# Fitting a three-helix binder to a Dyella DUF2383 protein

An arginine on the target faces both an aspartate and a lysine of the binder, attracting one and repelling the other. The target is a DUF2383 domain-containing protein from Dyella, and the binder has 67 residues. Every structure and binding outcome here is computed, and none is measured.

Target: MSRVPHYNALIRRGIDDRDLYRRALADVREPGLQALLAENLQTLDALIGDLQAQVHASGRTPARHGTLTGAIRSALAAMVTGLASNRDSAWVHYLARNECALLNSFEQQMAQASGESARVLRVQLSRLYGIHKDMHCLAGTNHG

Starting binder: MSLIEFIFPDDIKAIKKSVKDADETVEENKKTPLGELTLYEQYLVYKEEYTKKGPSPEEFYKAFKDD

Predicted starting complex, target first:
């Protein structure tokens, strides 16, 4: 059996991350921060759409929804950061921390991919690396 | 302990740690000129230095992950 990336699993995790950004956008107050988070949300939408297109082109049904666990995490994040004295900073730190799990999932699939699948995943990895670095810079945790 | 904390203890811990880390960062920044800036303005300062001298995003993640 050929190694086909688990695109639908990655799509669902990507949707979880995008939905987390949507929750953060509803809560954060700084206009510049809102703009940056919206930019990242748009990048995640593009990532999701690119993977959905790959699934569709293969004759399969692309995932349209995130995971239950992701929805619960998003609600928990909103609840706990809502109690923080600096809500904007708390969201930024959590988003930065949260990016590692998604990146690790993509790297695991990339390690098993070849040919066109590797090219598709490399594009998405480049996007995620950028988001991760930007979020850590924003959090002040950019140890370079 | 709420039912949510019983079911999702690792997620609650991670979120609480992020809140704690945020408070520490804000307090550290008050000791510097950065403390007068918004988060986005602080980011712009870091981004300028980063673009000129810092590691690529992939290099950053690899180093960060190894820490």
């Amino acid at each position: 059996m050929s190694r086909v990336p688990h695109y639908n699993a990655l799509i669902r995790r990507g949707i979880d991350d995008r939905d987390l950004y949507r929750r953060a956008l509803a809560d954060v107050r700084e206009p510049g921060l809102q703009a940056l988070l919206a930019e990242n949300l748009q990048t995640l939408d593009a990532l999701i759409g690119d993977l959905q297109a790959q699934v569709h082109a293969s004759g399969r049904t692309p995932a349209r929804h995130g995971t239950l666990t992701g929805a619960i995490r998003s609600a928990l994040a909103a609840m706990v950061t809502g109690l923080a004295s600096n809500r904007d900073s708390a969201w930024v730190h959590y988003l930065a921390r949260n990016e590692c799990a998604l990146l690790n999932s993509f790297e695991q699939q990339m390690a098993q991919a070849s040919g066109e699948s590797a090219r598709v995943l490399r594009v998405q990895l480049s996007r995620l690396y950028g988001i991760h670095k930007d979020m850590h810079c924003l959090a002040g945790t950019n140890h370079g | 302990m709420s039912l949510i904390e019983f079911i999702f203890p690792d997620d609650i811990k991670a979120i609480k740690k992020s809140v704690k880390d945020a408070d520490e960062t804000v307090e550290e920044n008050k000791k510097t000129p950065l403390g007068e800036l918004t988060l986005y303005e602080q980011y712009l300062v870091y981004k300028e230095e980063y673009t000129k001298k810092g590691p690529s995003p992939e290099e950053f993640y690899k180093a960060f992950k190894d820490d």

Each round makes substitutions in the reference, the best binder so far. They carry forward only when the variant becomes the new reference.

## Helices 1 and 3

Round 1. If A22V+E58R+Y61F were the only difference from the reference, would predicted binding stay the same?

Result: No, it would fall sharply, with no reliable pose. In the reference, binder A22 fits against target S89, A90 and H93, binder E58 pairs with target R122, and binder Y61 lies against target E107. Crowding, charge repulsion or the missing hydroxyl could each contribute.

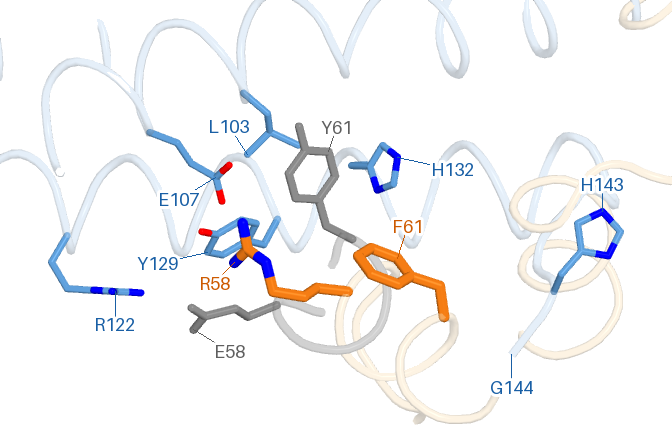
Y61F and E58R overlaid on the earlier pose near target E107, R122 and Y129, with old side chains gray, new ones orange and target residues blue. Only one of the repeated predictions is pictured each time, with dashes for its possible hydrogen bonds; a bond that most other predictions lack is treated as absent in the text.

Round 2. Is A14D+P57D harmful or helpful to the modelled complex?

Result: Neither; roughly neutral. The aspartates form salt bridges with target R97 and K133, respectively, but binder E58 loses its bridge to target R122, perhaps offsetting them.

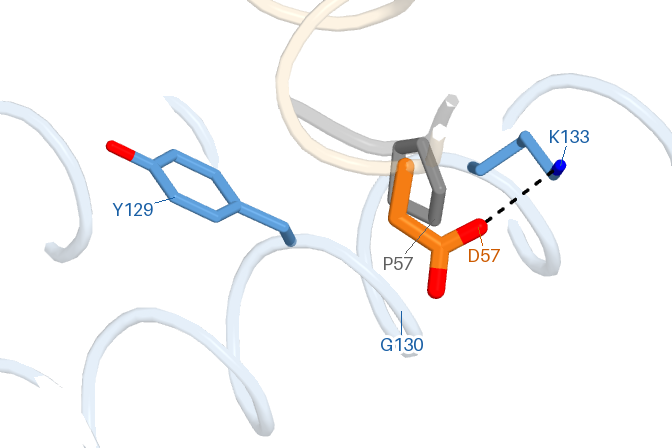
P57D beside target Y129, G130 and K133.

Round 3. Should I15E+Y61I be avoided?

Result: Yes, predicted binding drops steeply, and no convincing pose emerges. Binder I15 normally nestles among target L76, A77, V80 and Y94, where a charge is probably costly. Position 61 also loses its ring.

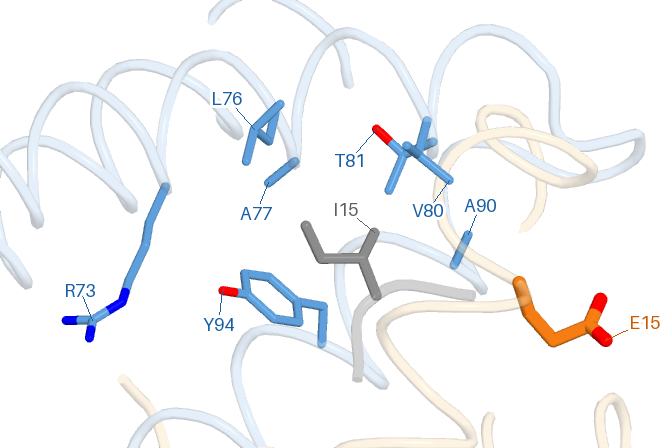
I15E overlaid on the earlier pose near target L76, V80 and Y94.

## Helix 2 and its neighbors

Round 4. With only A14D+D21E+Y43K+Y46L changed, would computed binding hold steady?

Result: No, it would decrease greatly, leaving the pose uncertain. Binder Y43 ordinarily touches target L36, C137 and L138 and hydrogen-bonds to target D134, while binder Y46 covers target C137 and G140. Removing both rings plausibly undermines this patch.

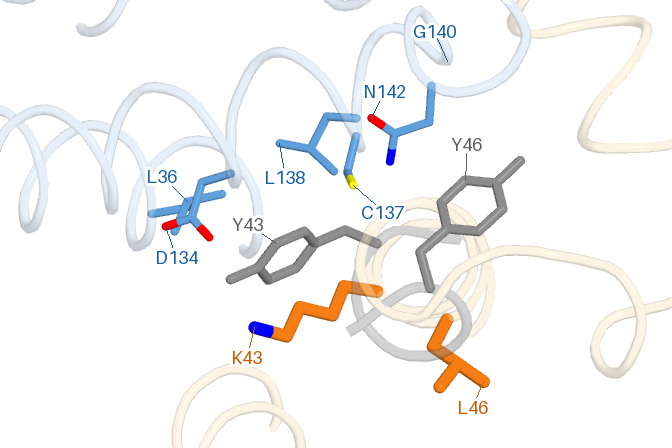
Y43K and Y46L with target L36, D134 and C137.

Round 5. Does D21L+Y40M harm or help the predicted complex?

Result: It does severe harm, and the binder cannot be reliably placed. Leucine cannot keep binder D21's salt bridge to target R97, and methionine replaces a ring resting on target G32. Either could matter.

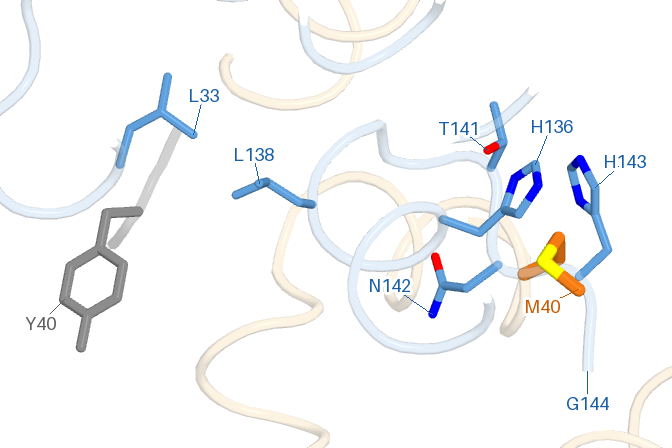
Y40M overlaid on the earlier pose, with target L33, H136 and L138.

## Helix 3 and the loop before it

Round 6. Should A14D+T51S+P57D be avoided?

Result: Not necessarily; the prediction is neutral. The bridges to target R97 and K133 reappear, while binder position 51 makes no lasting contact either way. Exposed charge pairs may barely repay the cost of displacing water.

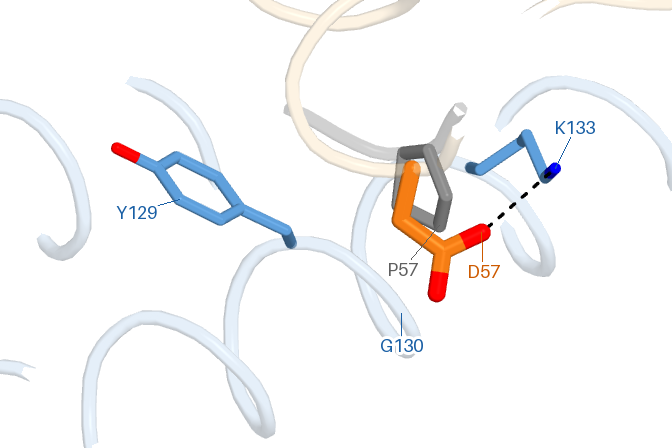
P57D near target Y129, G130 and K133.

Round 7. Would predicted binding stay the same with A14K+D21G+P55K+P57V?

Result: Yes, approximately. Binder K14 leans on target Y94 and R97, while binder positions 55 and 57 release target K133. Binder D21's salt bridge also disappears, so it seems dispensable in this setting.

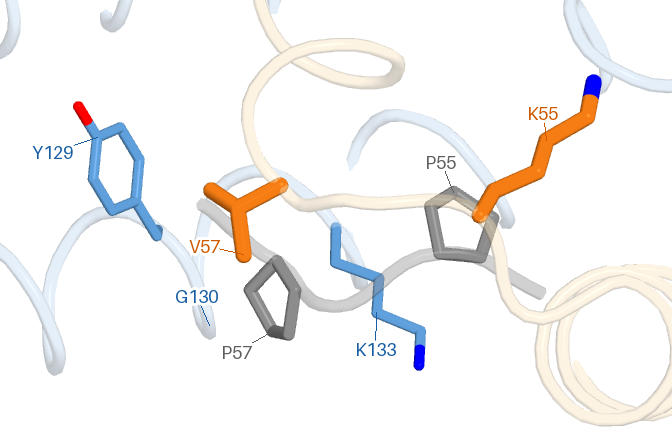
P57V and P55K with target Y129, G130 and K133.

Round 8. Is A14D+T51S+Y61W harmful or helpful?

Result: Neither, in the prediction. Binder W61 keeps the tyrosine's contacts, reaches target N104 and hydrogen-bonds to target E107. Binder K62 loses its bridge to that glutamate, possibly cancelling the gain.

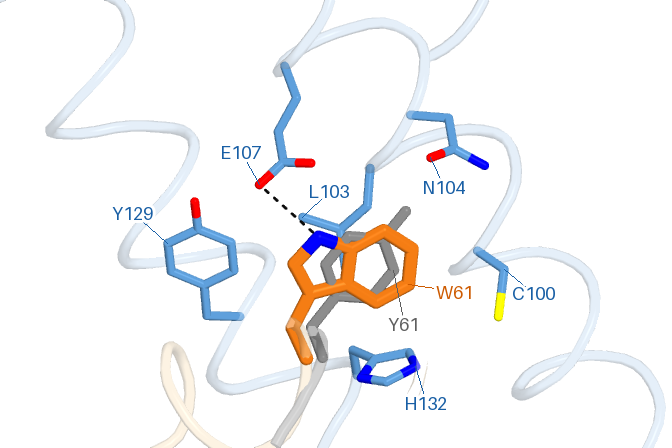
Y61W among target L103, N104, E107 and Y129.

Round 9. Should Y50L+G54F+P57D+Y61W be avoided?

Result: No, it boosts predicted binding and becomes the reference. Target K133 now hydrogen-bonds to binder T51 and the backbone of binder F54, instead of that of P55. It also pairs with binder D57 and touches binder L50. Binder W61 again bonds to target E107. P57D and Y61W each appear in neutral rounds, so the gain may come from the other two or from the combination.

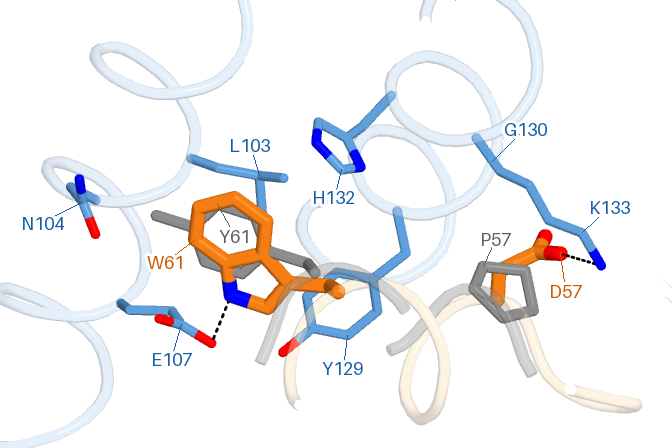
Y61W and P57D with target E107, Y129 and K133.

Round 10. If K17D+W61T+F64N were the only change, would modelled binding be unaltered?

Result: No, it would decrease. Binder T61 hydrogen-bonds to target H132 but no longer reaches target C100, L103, N104 or E107, and binder N64 only grazes the surface. Lost aromatic packing probably outweighs any relief of repulsion between binder K17 and target R97.

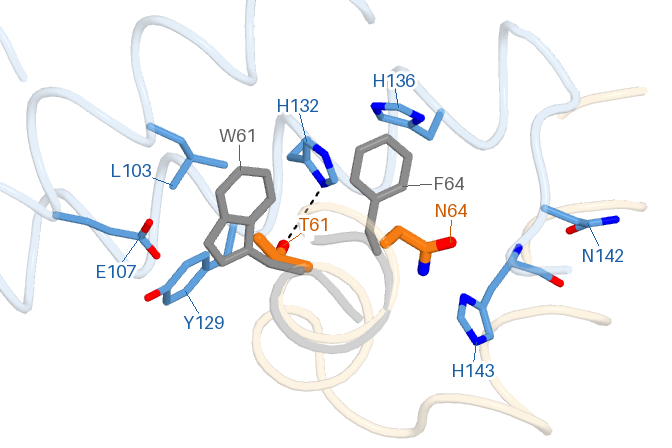
W61T and F64N with target L103, E107, H132 and H136.

## Helix 1 and the surrounding contacts

Round 11. Is K16Y+L39V+F60M harmful or helpful to the computed complex?

Result: Neither; it is about even. Binder Y16 settles against target V80, and binder V39 adds target V92 while keeping the backbone bond to target E30. Binder M60 gives up target H132, so the changes may balance.

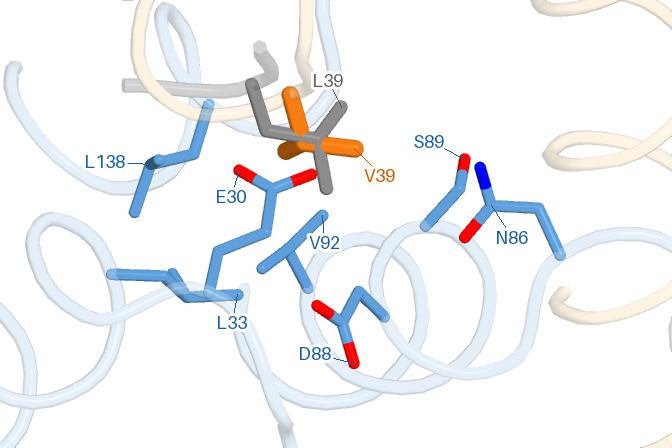
L39V beside target E30, D88, S89 and V92.

Round 12. Should I12L+A14D+T51S be avoided?

Result: No, predicted binding rises, and this becomes the reference. Binder D14 bridges to target R97, and binder D23 gains a hydrogen bond to target N86. Yet binder L12 leaves target L76, and binder S51 drops the bond to target K133. Since A14D+T51S also appears in neutral rounds, the contacts do not fully explain the gain.

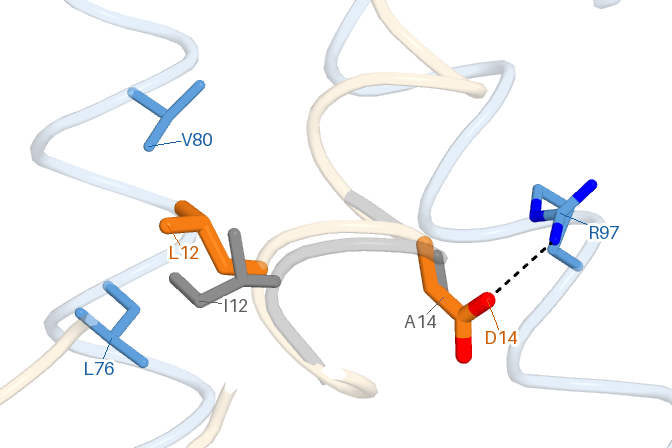
A14D and I12L with target L76, V80 and R97.

Round 13. Would F8M+L12K+D57Q leave expected binding unchanged?

Result: No, it would fall greatly, and the pose shifts. Binder M8 loses the phenylalanine's contact with target I72, binder K12 finds no partner, and binder Q57 cannot form a salt bridge with target K133. The bridges to target R73 and R97 also vanish, suggesting that helix 1 is unseated.

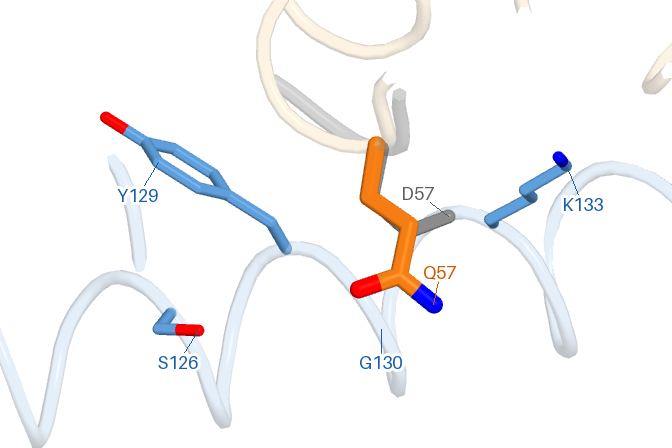
D57Q near target Y129, G130 and K133.

Round 14. Does I4R+I15G+S18D+D67S harm or help the modelled complex?

Result: It harms it badly. The binder moves, and none of the new residues holds a target contact. Glycine removes the hydrophobic side chain facing target L76, V80 and Y94 and tends to destabilize helices, making it a plausible but unproven cause.

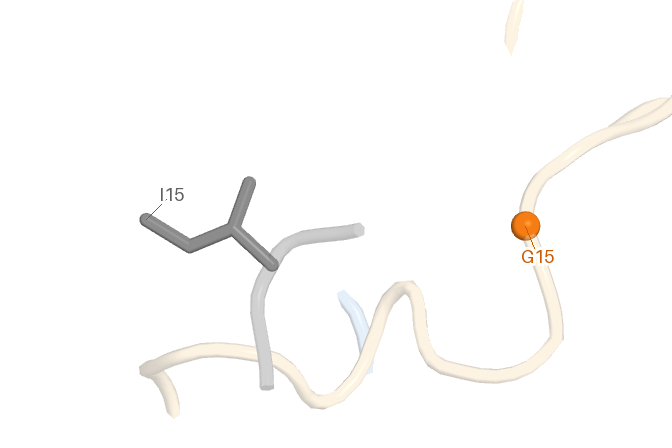
I15G with the old binder overlaid on the new pose and no target residues drawn.

Round 15. Should S18Y+Y43M be avoided?

Result: Yes, predicted binding drops sharply. Binder Y18 bonds to target R97 but abandons the serine's place against target H93 and Y94. Binder M43 retains target C137 and L138 but loses L36 and the hydrogen bond to D134. Both original residues may simply fit better.

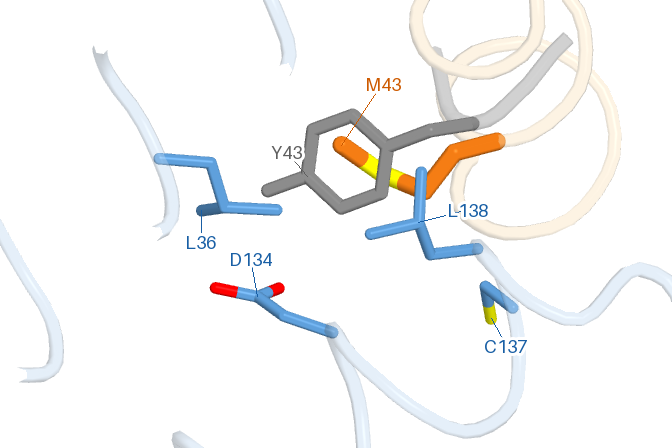
Y43M with target L36, D134, C137 and L138.

Round 16. If I7F+P9K were the only difference, would computed binding remain the same?

Result: No, it would increase, making this the reference. Neither position steadily touches the target before or after, so contacts offer no explanation. Replacing proline might stabilize helix 1, but that substitution is not tested alone.

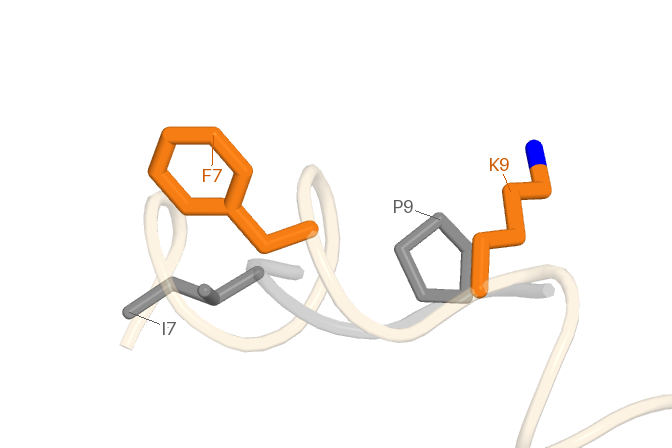
I7F and P9K with the old binder overlaid on the new pose and no target residues drawn.

## The first loop, with helices 2 and 3

Round 17. Is T38Y+Y43W harmful or helpful to the predicted complex?

Result: Very harmful; no dependable pose remains. In the reference, binder T38 rests on target E30 and binder Y43 bonds to target D134. Both replacements are bulkier and may not fit, and tryptophan lacks tyrosine's hydroxyl.

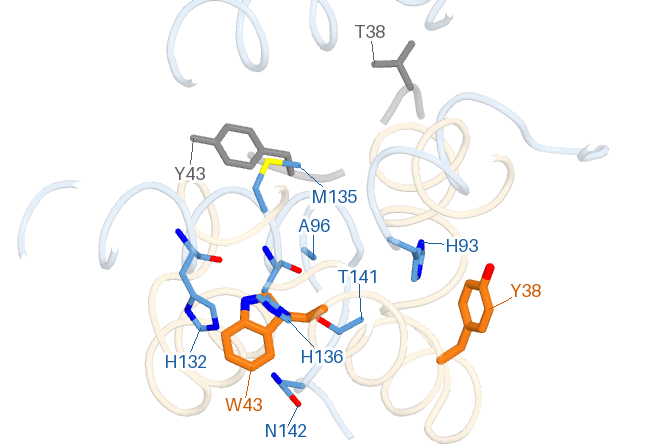
Y43W and T38Y overlaid on the earlier pose, with target H93, H132 and H136.

Round 18. Should T38N+D57M+E58M be avoided?

Result: Yes, expected binding falls steeply. All three positions keep their packing partners, but the methionines forfeit salt bridges to target K133 and R122. Lost charge pairing is a likely cause, though T38N may contribute.

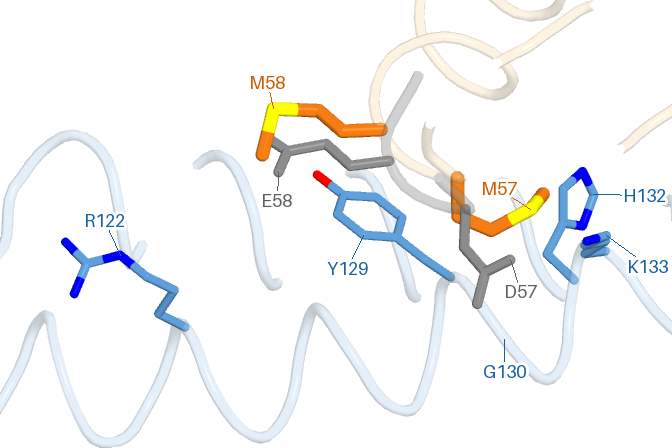
D57M and E58M near target R122, Y129 and K133.

## The whole interface

The best design, from round 16, carries I7F+P9K+I12L+A14D+Y50L+T51S+G54F+P57D+Y61W. It is predicted to bind far better than the start, with a confidently modelled interface.

Final binder: MSLIEFFFKDDLKDIKKSVKDADETVEENKKTPLGELTLYEQYLVYKEELSKKFPSDEEFWKAFKDD

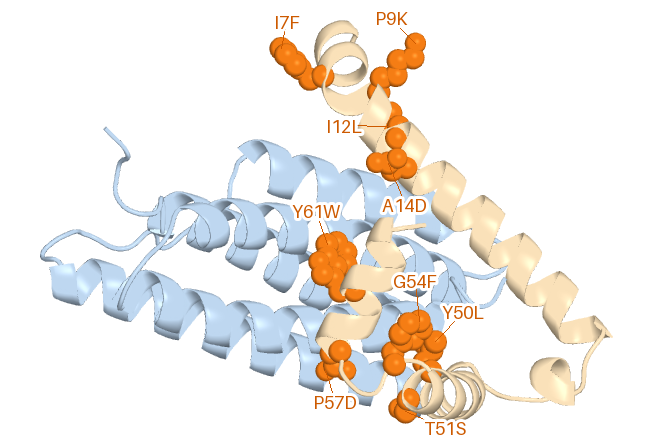
The final complex, with the target pale blue, the binder pale orange and side chains that differ from the start as orange spheres.

On helix 1, the predictions favor hydrophobic binder F8 and I15 against the target patch around L76, and small residues at binder positions 18 and 22 beside target H93. Acidic binder D11 and D14 complement target R73 and R97.

On helix 2, they favor binder Y43, which combines ring packing with a hydrogen bond to target D134. On helix 3, they favor acids at binder positions 57 and 58, facing target K133 and R122, and aromatic binder W61 and F64 over target C100 and H132.

Because substitutions always come in groups, these preferences are inferences. The predictions argue against charge or glycine at binder position 15, replacing binder T38, Y43 or E58, and shrinking the rings of helix 3. They also suggest that added salt bridges alone need not improve a design.